The starting design is a 119-residue nanobody (VHH), and the modelling cannot settle where it sits on its target, a VapC family toxin of a type II toxin-antitoxin system from Gemmatimonadota. Every structure and binding outcome here comes from computation, with nothing measured in a laboratory.

Target sequence: MRLLLDTPVALWWDEGAPLAQPAVDAIVGADQVFVSAVSAWELEAKAAAGRVRSKRTLADVIRDGGFEELPLTVAHCRQLASLPRQHRDPFDRLLIAQAMAEDLMLVTRNAVLSAYRVRTVWA

Starting nanobody: QVKLQESGGGLVQPGESLTLSCAVSVRGFIFDIMGWYRQAPGKQREMVASISTDGSTNYLDSVKGRFTVSRDNTKNTVKLQMNSLKPEDTAIYYCNALLERFTYSVDYWGQGTQVTVSS

Co-folded model of the target and the binder:
Amino acid sequence: MRLLLDTPVALWWDEGAPLAQPAVDAIVGADQVFVSAVSAWELEAKAAAGRVRSKRTLADVIRDGGFEELPLTVAHCRQLASLPRQHRDPFDRLLIAQAMAEDLMLVTRNAVLSAYRVRTVWA
Amino acid sequence: QVKLQESGGGLVQPGESLTLSCAVSVRGFIFDIMGWYRQAPGKQREMVASISTDGSTNYLDSVKGRFTVSRDNTKNTVKLQMNSLKPEDTAIYYCNALLERFTYSVDYWGQGTQVTVSS
């Protein structure tokens, strides 16, 4: 099983916050767990707006969780064309596109993402 | 799936030794505490030995000096060296791996391996 964590899930894992048991089992047992460069962009945008403050970098989160960075590619961006227009958050849309393009299961607590053709694990 | 696979159990004579091994199928994830529990017929399951990531160990008093727990984080294995075995050591031995988070913990169990020390 190959996973992509959405941004809050990666942070919750790092701080030890509660996750649903299926998400914990999936993260522990997965062959690969990715954290996207899109999540780094999201966190920088939110920090610039003063909405998120963290002493740990996403690089710290990736290293300590045994995760792998997933770069954003042109092919991932092209996958956006296949998404319905039900969701407006550009960070979420890019994560969905990456999960579809790379055949990853998305770990999320966002029920709206179930409207897309991407496999999910409820966090 | 997280799978713990025990091996090394069997039938031995008093005073003999056995080595139990447990392999955990994960991608290089390191559990906070790994260890061994045992359950004899009609008794409650009890902790036998545990080992943390820094090598700190804890033992059941009745096995101190006879049993040694070790772990190899690069292979995700934990071993129990059991020396000077006694009939009272007869039990099913279970591997356990514990993940501690700030606000909760979760553990995983093996299926168990039988150790029988003839009387």
């Amino acid at each position: 099983m190959r996973l992509l964590l959405d941004t809050p899930v990666a942070l919750w894992w790092d701080e030890g916050a509660p996750l649903a048991q299926p998400a914990v089992d999936a993260i522990v047992g997965a062959d690969q767990v990715f954290v996207s460069a899109v999540s780094a962009w999201e966190l920088e945008a939110k920090a610039a707006a003063g909405r998120v403050r963290s002493k740990r970098t996403l690089a710290d989160v990736i290293r300590d969780g045994g995760f792998e960075e997933l770069p954003l590619t042109v092919a991932h961006c092209r996958q956006l064309a296949s998404l319905p227009r039900q969701h407006r958050d550009p960070f979420d849309r890019l994560l969905i596109a990456q999960a579809m393009a790379e055949d990853l299961m998305l770990v999320t607590r966002n029920a709206v993402l179930s409207a897309y053709r991407v496999r999910t694990v409820w966090a | 799936q997280v799978k713990l696979q025990e091996s090394g159990g069997g039938l031995v004579q008093p005073g003999e030794s056995l080595t139990l091994s447990c392999a955990v199928s994960v991608r290089g994830f390191i559990f906070d505490i790994m260890g061994w529990y045992r359950q004899a017929p009609g008794k409650q399951r009890e902790m036998v030995a545990s080992i943390s990531t820094d090598g700190s160990t804890n033992y059941l008093d009745s096995v101190k000096g006879r049993f040694t727990v070790s772990r190899d984080n690069t292979k995700n294995t934990v071993k129990l060296q059991m020396n000077s075995l006694k009939p009272e050591d007869t039990a099913i031995y279970y591997c356990n791996a514990l993940l501690e988070r700030f606000t909760y913990s979760v553990d995983y169990w093996g299926q168990g391996t039988q150790v029988t020390v003839s009387s």

Residues are numbered sequentially along each chain, not by an antibody scheme. All substitutions are in the nanobody, and each variant is compared with the running best, initially the starting design.

## Variant 1

Q: R27 in CDR1 and Y104 in CDR3 have no defined partners while the nanobody's position is uncertain. What do R27Y and Y104H do together?

A: Predicted affinity falls, and the position stays uncertain. Without contacts to compare, neither substitution can be singled out. The starting design remains the running best.

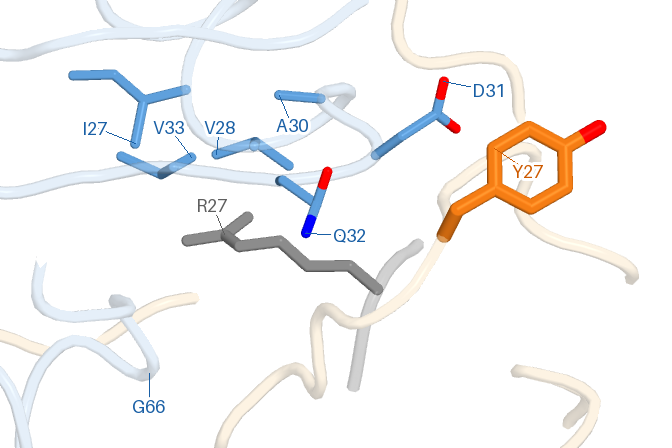
R27Y near target residues I27, V28, A30 and D31, with the old side chain gray, the new one orange and the target blue. The close-ups each come from a single predicted structure, whose polar contacts are dashed; the text follows the consensus of the predictions, so the two can differ.

## Variant 2

Q: Y108 in CDR3 also has no known partner. How does Y108I, which trades its ring and hydroxyl for a branched aliphatic group, fare?

A: Predicted affinity is lower, so the substitution is dropped. The nanobody still cannot be placed reliably, leaving no contacts to explain the result.

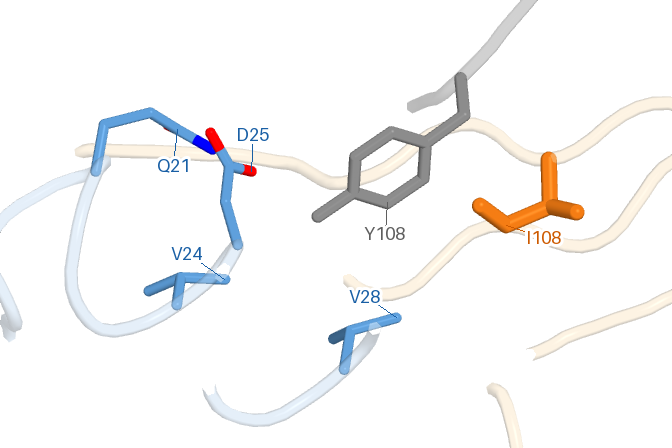
Y108I with target residues Q21, V24, D25 and V28.

## Variant 3

Q: F102 is a bulky CDR3 residue with no established contacts. What follows from F102V?

A: Predicted affinity rises, and this variant becomes the running best. The nanobody now takes up a defined position, with V102 against the target's G16. Glycine has no side chain, so its backbone can be approached closely, and the phenyl ring may have hindered that approach.

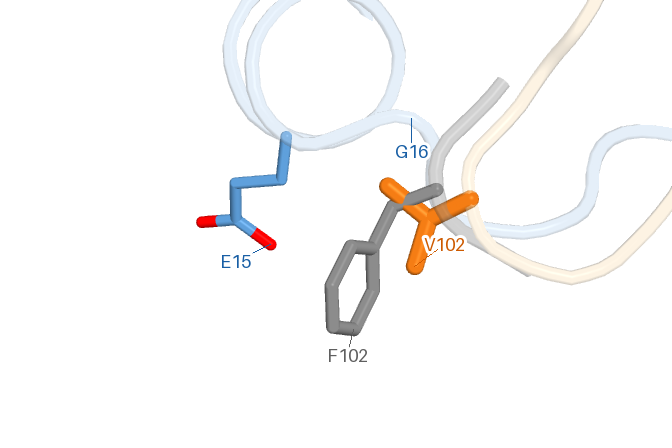
F102V beside target residues E15 and G16.

## Variant 4

Q: In the running best, the nanobody's Y104 rests on the target's P18. What is the effect of Y104Q?

A: Predicted affinity is about the same, and the substitution is not kept. Q104 hydrogen-bonds to the backbone of target L19, while the nanobody's T103 settles against P18. The nanobody's R101 also shifts a hydrogen bond from the backbone of target W13 to that of A17. These gains and losses appear to cancel.

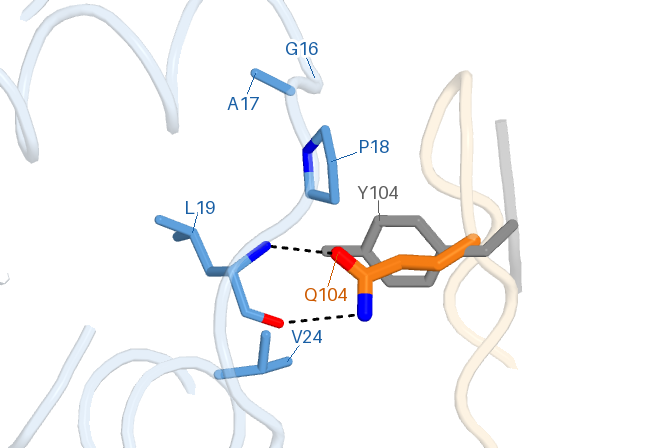
Y104Q with target residues P18, L19 and V24.

## Variant 5

Q: In CDR3, T103 grazes target G16 and P18, while Y108 hydrogen-bonds to target D25 and leans on V28. How do T103S and Y108R compare?

A: The pair lowers predicted affinity and is discarded. The nanobody's placement becomes uncertain again. Serine offers less surface than threonine, and arginine, although opposite in charge to D25, lacks tyrosine's ring. Either change could be responsible.

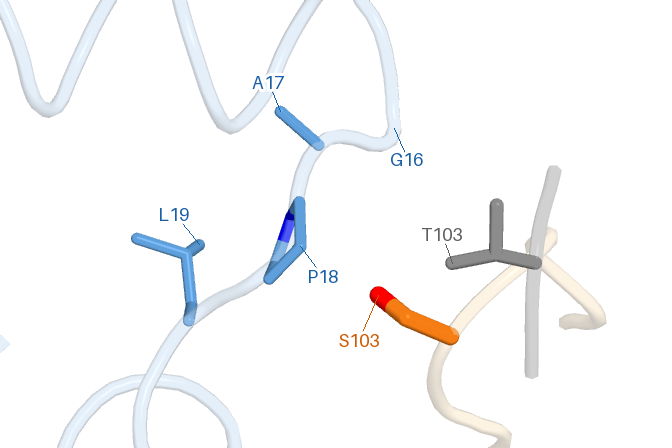
T103S with target residues G16, A17, P18 and L19.

## Variant 6

Q: The nanobody's R27 hydrogen-bonds to the backbones of target I27 and G65, and lies against D31 and V33. What happens with R27N?

A: Predicted affinity falls sharply, and R27 stays. No dependable arrangement of the complex emerges. Asparagine can form hydrogen bonds, but it probably lacks the reach to replace arginine, and it brings no positive charge to the acidic D31.

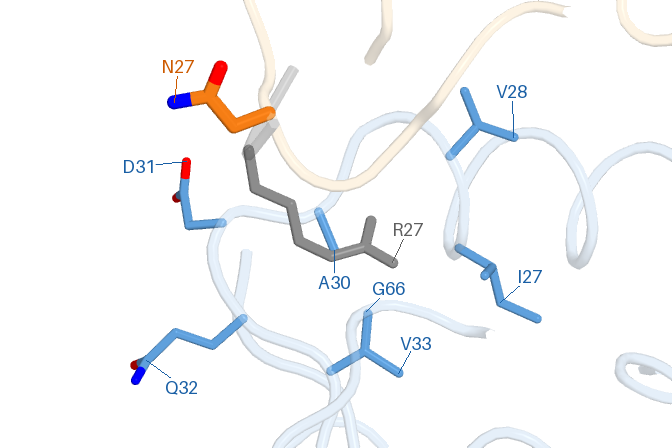
R27N laid onto the earlier design's pose, near target residues I27, V28, D31 and V33.

## Variant 7

Q: L99 in CDR3 makes only light contact with the target's hydrophobic W13, V24 and V28. What does L99W do?

A: Predicted affinity is lower, and leucine is retained. The variant has no well-defined position on the target. Tryptophan suits such neighbours chemically, but its rigid double ring may be too large for the space.

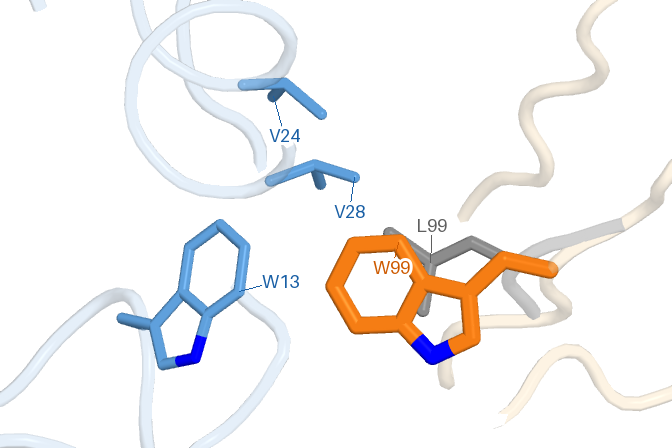
L99W with target residues W13, V24 and V28.

## Variant 8

Q: The nanobody's V102 touches target G16, and its Y104 touches P18. What comes of combining V102K with Y104Q?

A: Predicted affinity is higher, and both substitutions join the running best. K102 keeps the G16 contact, and Q104 hydrogen-bonds to the L19 backbone. The nanobody's R101 exchanges its backbone hydrogen bond with target W13 for bonds with W12 and A17, and also meets L19. Since Y104Q alone made little difference, the lysine probably matters, by itself or with the glutamine. Its charge might suit the target's nearby E15, though no salt bridge is seen.

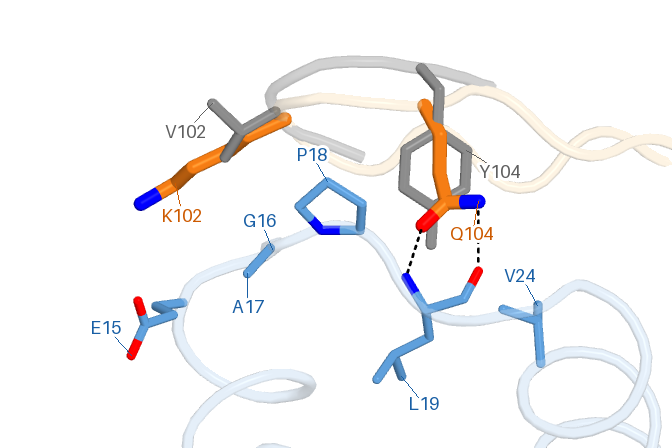
V102K and Y104Q with target residues E15, G16, P18 and L19.

## Variant 9

Q: V26 in CDR1 sits against the target's V28. How does V26F change things?

A: Predicted affinity falls, so valine stays. The modelling no longer places the nanobody with confidence. A phenyl ring plausibly crowds a contact that the compact valine already makes.

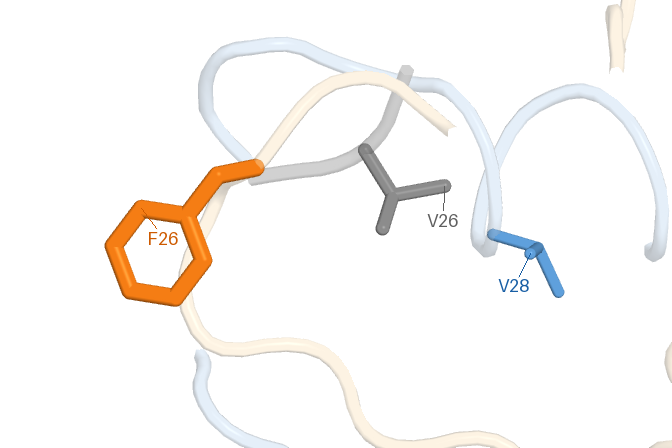
V26F laid onto the earlier design's pose, beside target residue V28.

## Variant 10

Q: The nanobody's T103 now hydrogen-bonds to the backbone of target G16 and touches P18. What is the result of T103Y?

A: Predicted affinity rises substantially, giving a new running best. Y103 lies along target G16, A17 and P18, with a backbone-to-backbone hydrogen bond to G16. The nanobody's Q104 gains contact with P18, while its R101 lets go of L19 and its Y108 of V28. Small loop residues and a proline offer a good surface for an aromatic ring, so broader coverage likely outweighs those losses.

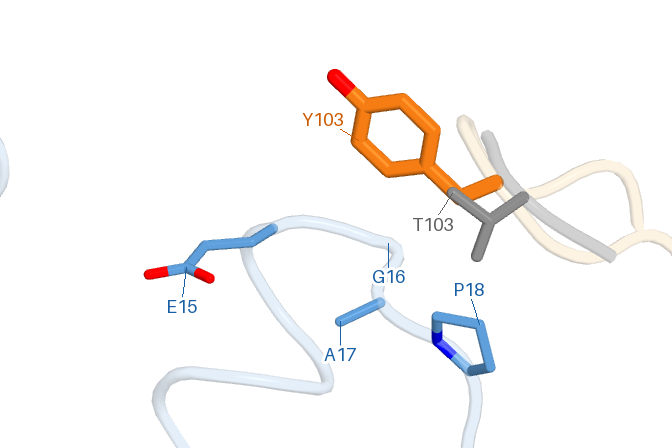
T103Y with target residues G16, A17 and P18.

## Variant 11

Q: At this point the nanobody's R27 rests against target D31, and its Y108 hydrogen-bonds to D25. What do R27Y and Y108H do?

A: Predicted affinity is much lower, and neither is kept. The complex loses its defined arrangement. Tyrosine removes the positive charge beside D31, and the shorter histidine may not reach D25, but their separate effects cannot be told apart.

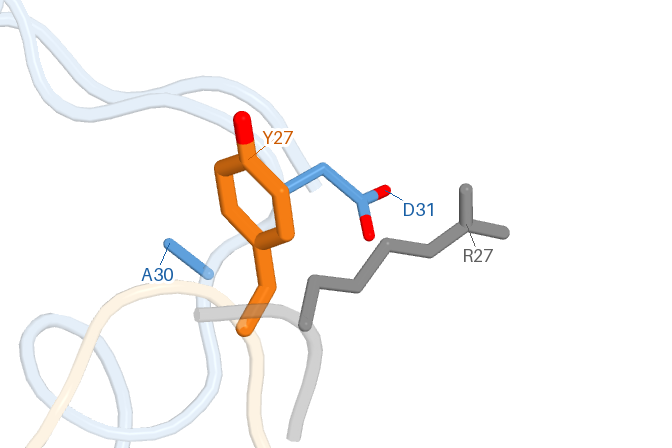
R27Y with target residues A30 and D31.

## Variant 12

Q: With the nanobody's R27 still against target D31, how does R27P fare?

A: Predicted affinity falls, and arginine remains. The nanobody does stay in place, with P27 touching target A30 and D31. Contact alone seems insufficient here: like asparagine, proline lacks arginine's length and charge.

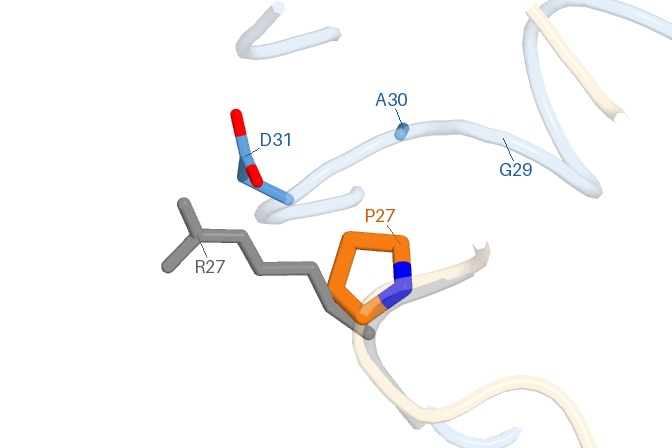
R27P with target residues G29, A30 and D31.

## Variant 13

Q: In CDR3, R101 hydrogen-bonds to the backbones of target W12 and A17 and lies against W13 and G16, while V106 touches target V24. What follows from R101W and V106T?

A: Predicted affinity falls steeply, so the running best stands. The nanobody's position becomes unclear. Tryptophan cannot reproduce arginine's several hydrogen-bond donors, and threonine puts a hydroxyl into a hydrophobic contact. Both are plausible causes, and neither is tested alone.

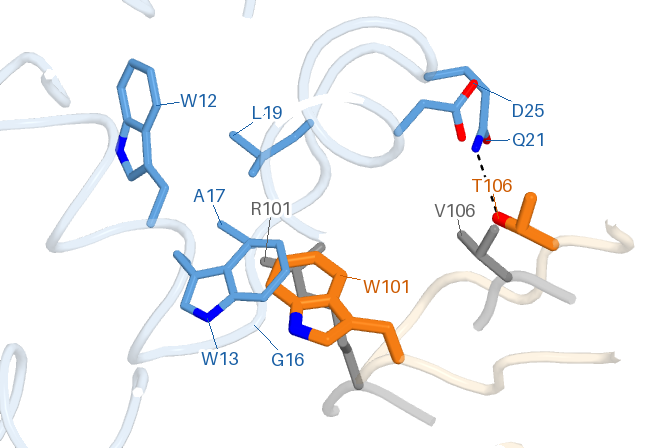
R101W and V106T with target residues W12, W13, G16 and A17.

## Variant 14

Q: The nanobody's R27 touches target D31, and its L99 touches target W13. What is the effect of R27L with L99I?

A: Predicted affinity is far lower, and the pair is discarded. L27 makes no lasting contact with the target, I99 meets V28 instead of W13, and the nanobody's V26 picks up G29. Losing arginine fits the earlier results at position 27, but the altered branching at 99 may contribute too.

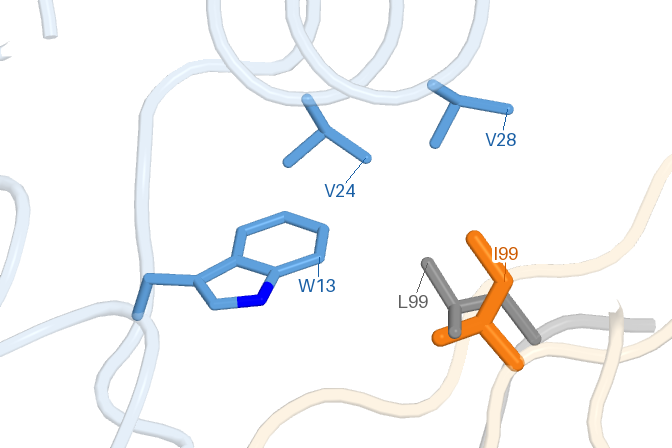
L99I with target residues W13, V24 and V28.

## Variant 15

Q: Neither N58 in CDR2 nor L98 in CDR3 consistently touches the target. What do N58K and L98N do?

A: Predicted affinity rises, and both are carried forward. K58 and N98 also stay clear of the target, so contacts do not explain the gain. An indirect effect on loop shape or overall charge is possible, and neither substitution can take individual credit.

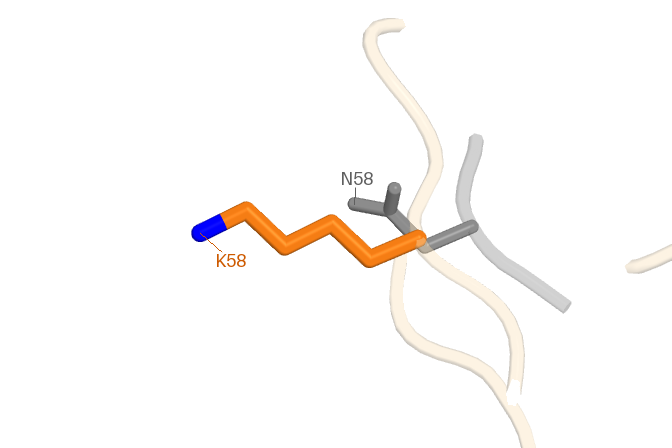
N58K, with no target residue close enough to be drawn.

## The overall best

Variant 15 is the best design, carrying N58K, L98N, F102K, T103Y and Y104Q. Its predicted affinity is far higher than that of the start, and its interface is modelled with confidence.

Final nanobody: QVKLQESGGGLVQPGESLTLSCAVSVRGFIFDIMGWYRQAPGKQREMVASISTDGSTKYLDSVKGRFTVSRDNTKNTVKLQMNSLKPEDTAIYYCNANLERKYQSVDYWGQGTQVTVSS

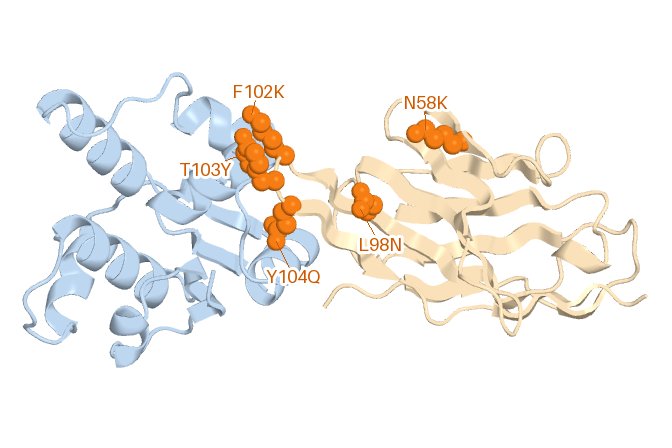
The whole final complex, with the target pale blue, the nanobody pale orange and the side chains that differ from the start as orange spheres.

## What this target wants

The predictions favor a CDR3 that follows the target's G16 to L19 loop and hydrogen-bonds to its backbone. In the final design, the nanobody's R101 bonds to the backbones of target W12, W13 and A17. An aromatic Y103 covers G16 to P18, the clearest single gain once the complex is defined. Position 102 does better with valine or lysine than with phenylalanine, and Q104 reaches the L19 backbone, although tyrosine does about as well alongside V102.

On the target's helical surface, the modelled interface is largely hydrophobic. The nanobody's V2, V26, F29 and F31 gather around target V28, its F29 and L99 meet W13, and its V106 meets V24. Two acidic target residues have polar partners: D31 forms a salt bridge with the nanobody's R27, and D25 hydrogen-bonds to its Y108.

The predictions argue against bulky aromatics at nanobody positions 26, 99 and 102, and against replacing the long, positive R27 or the tyrosine at 108. They also favor keeping R101 and V106, though those two are only changed together.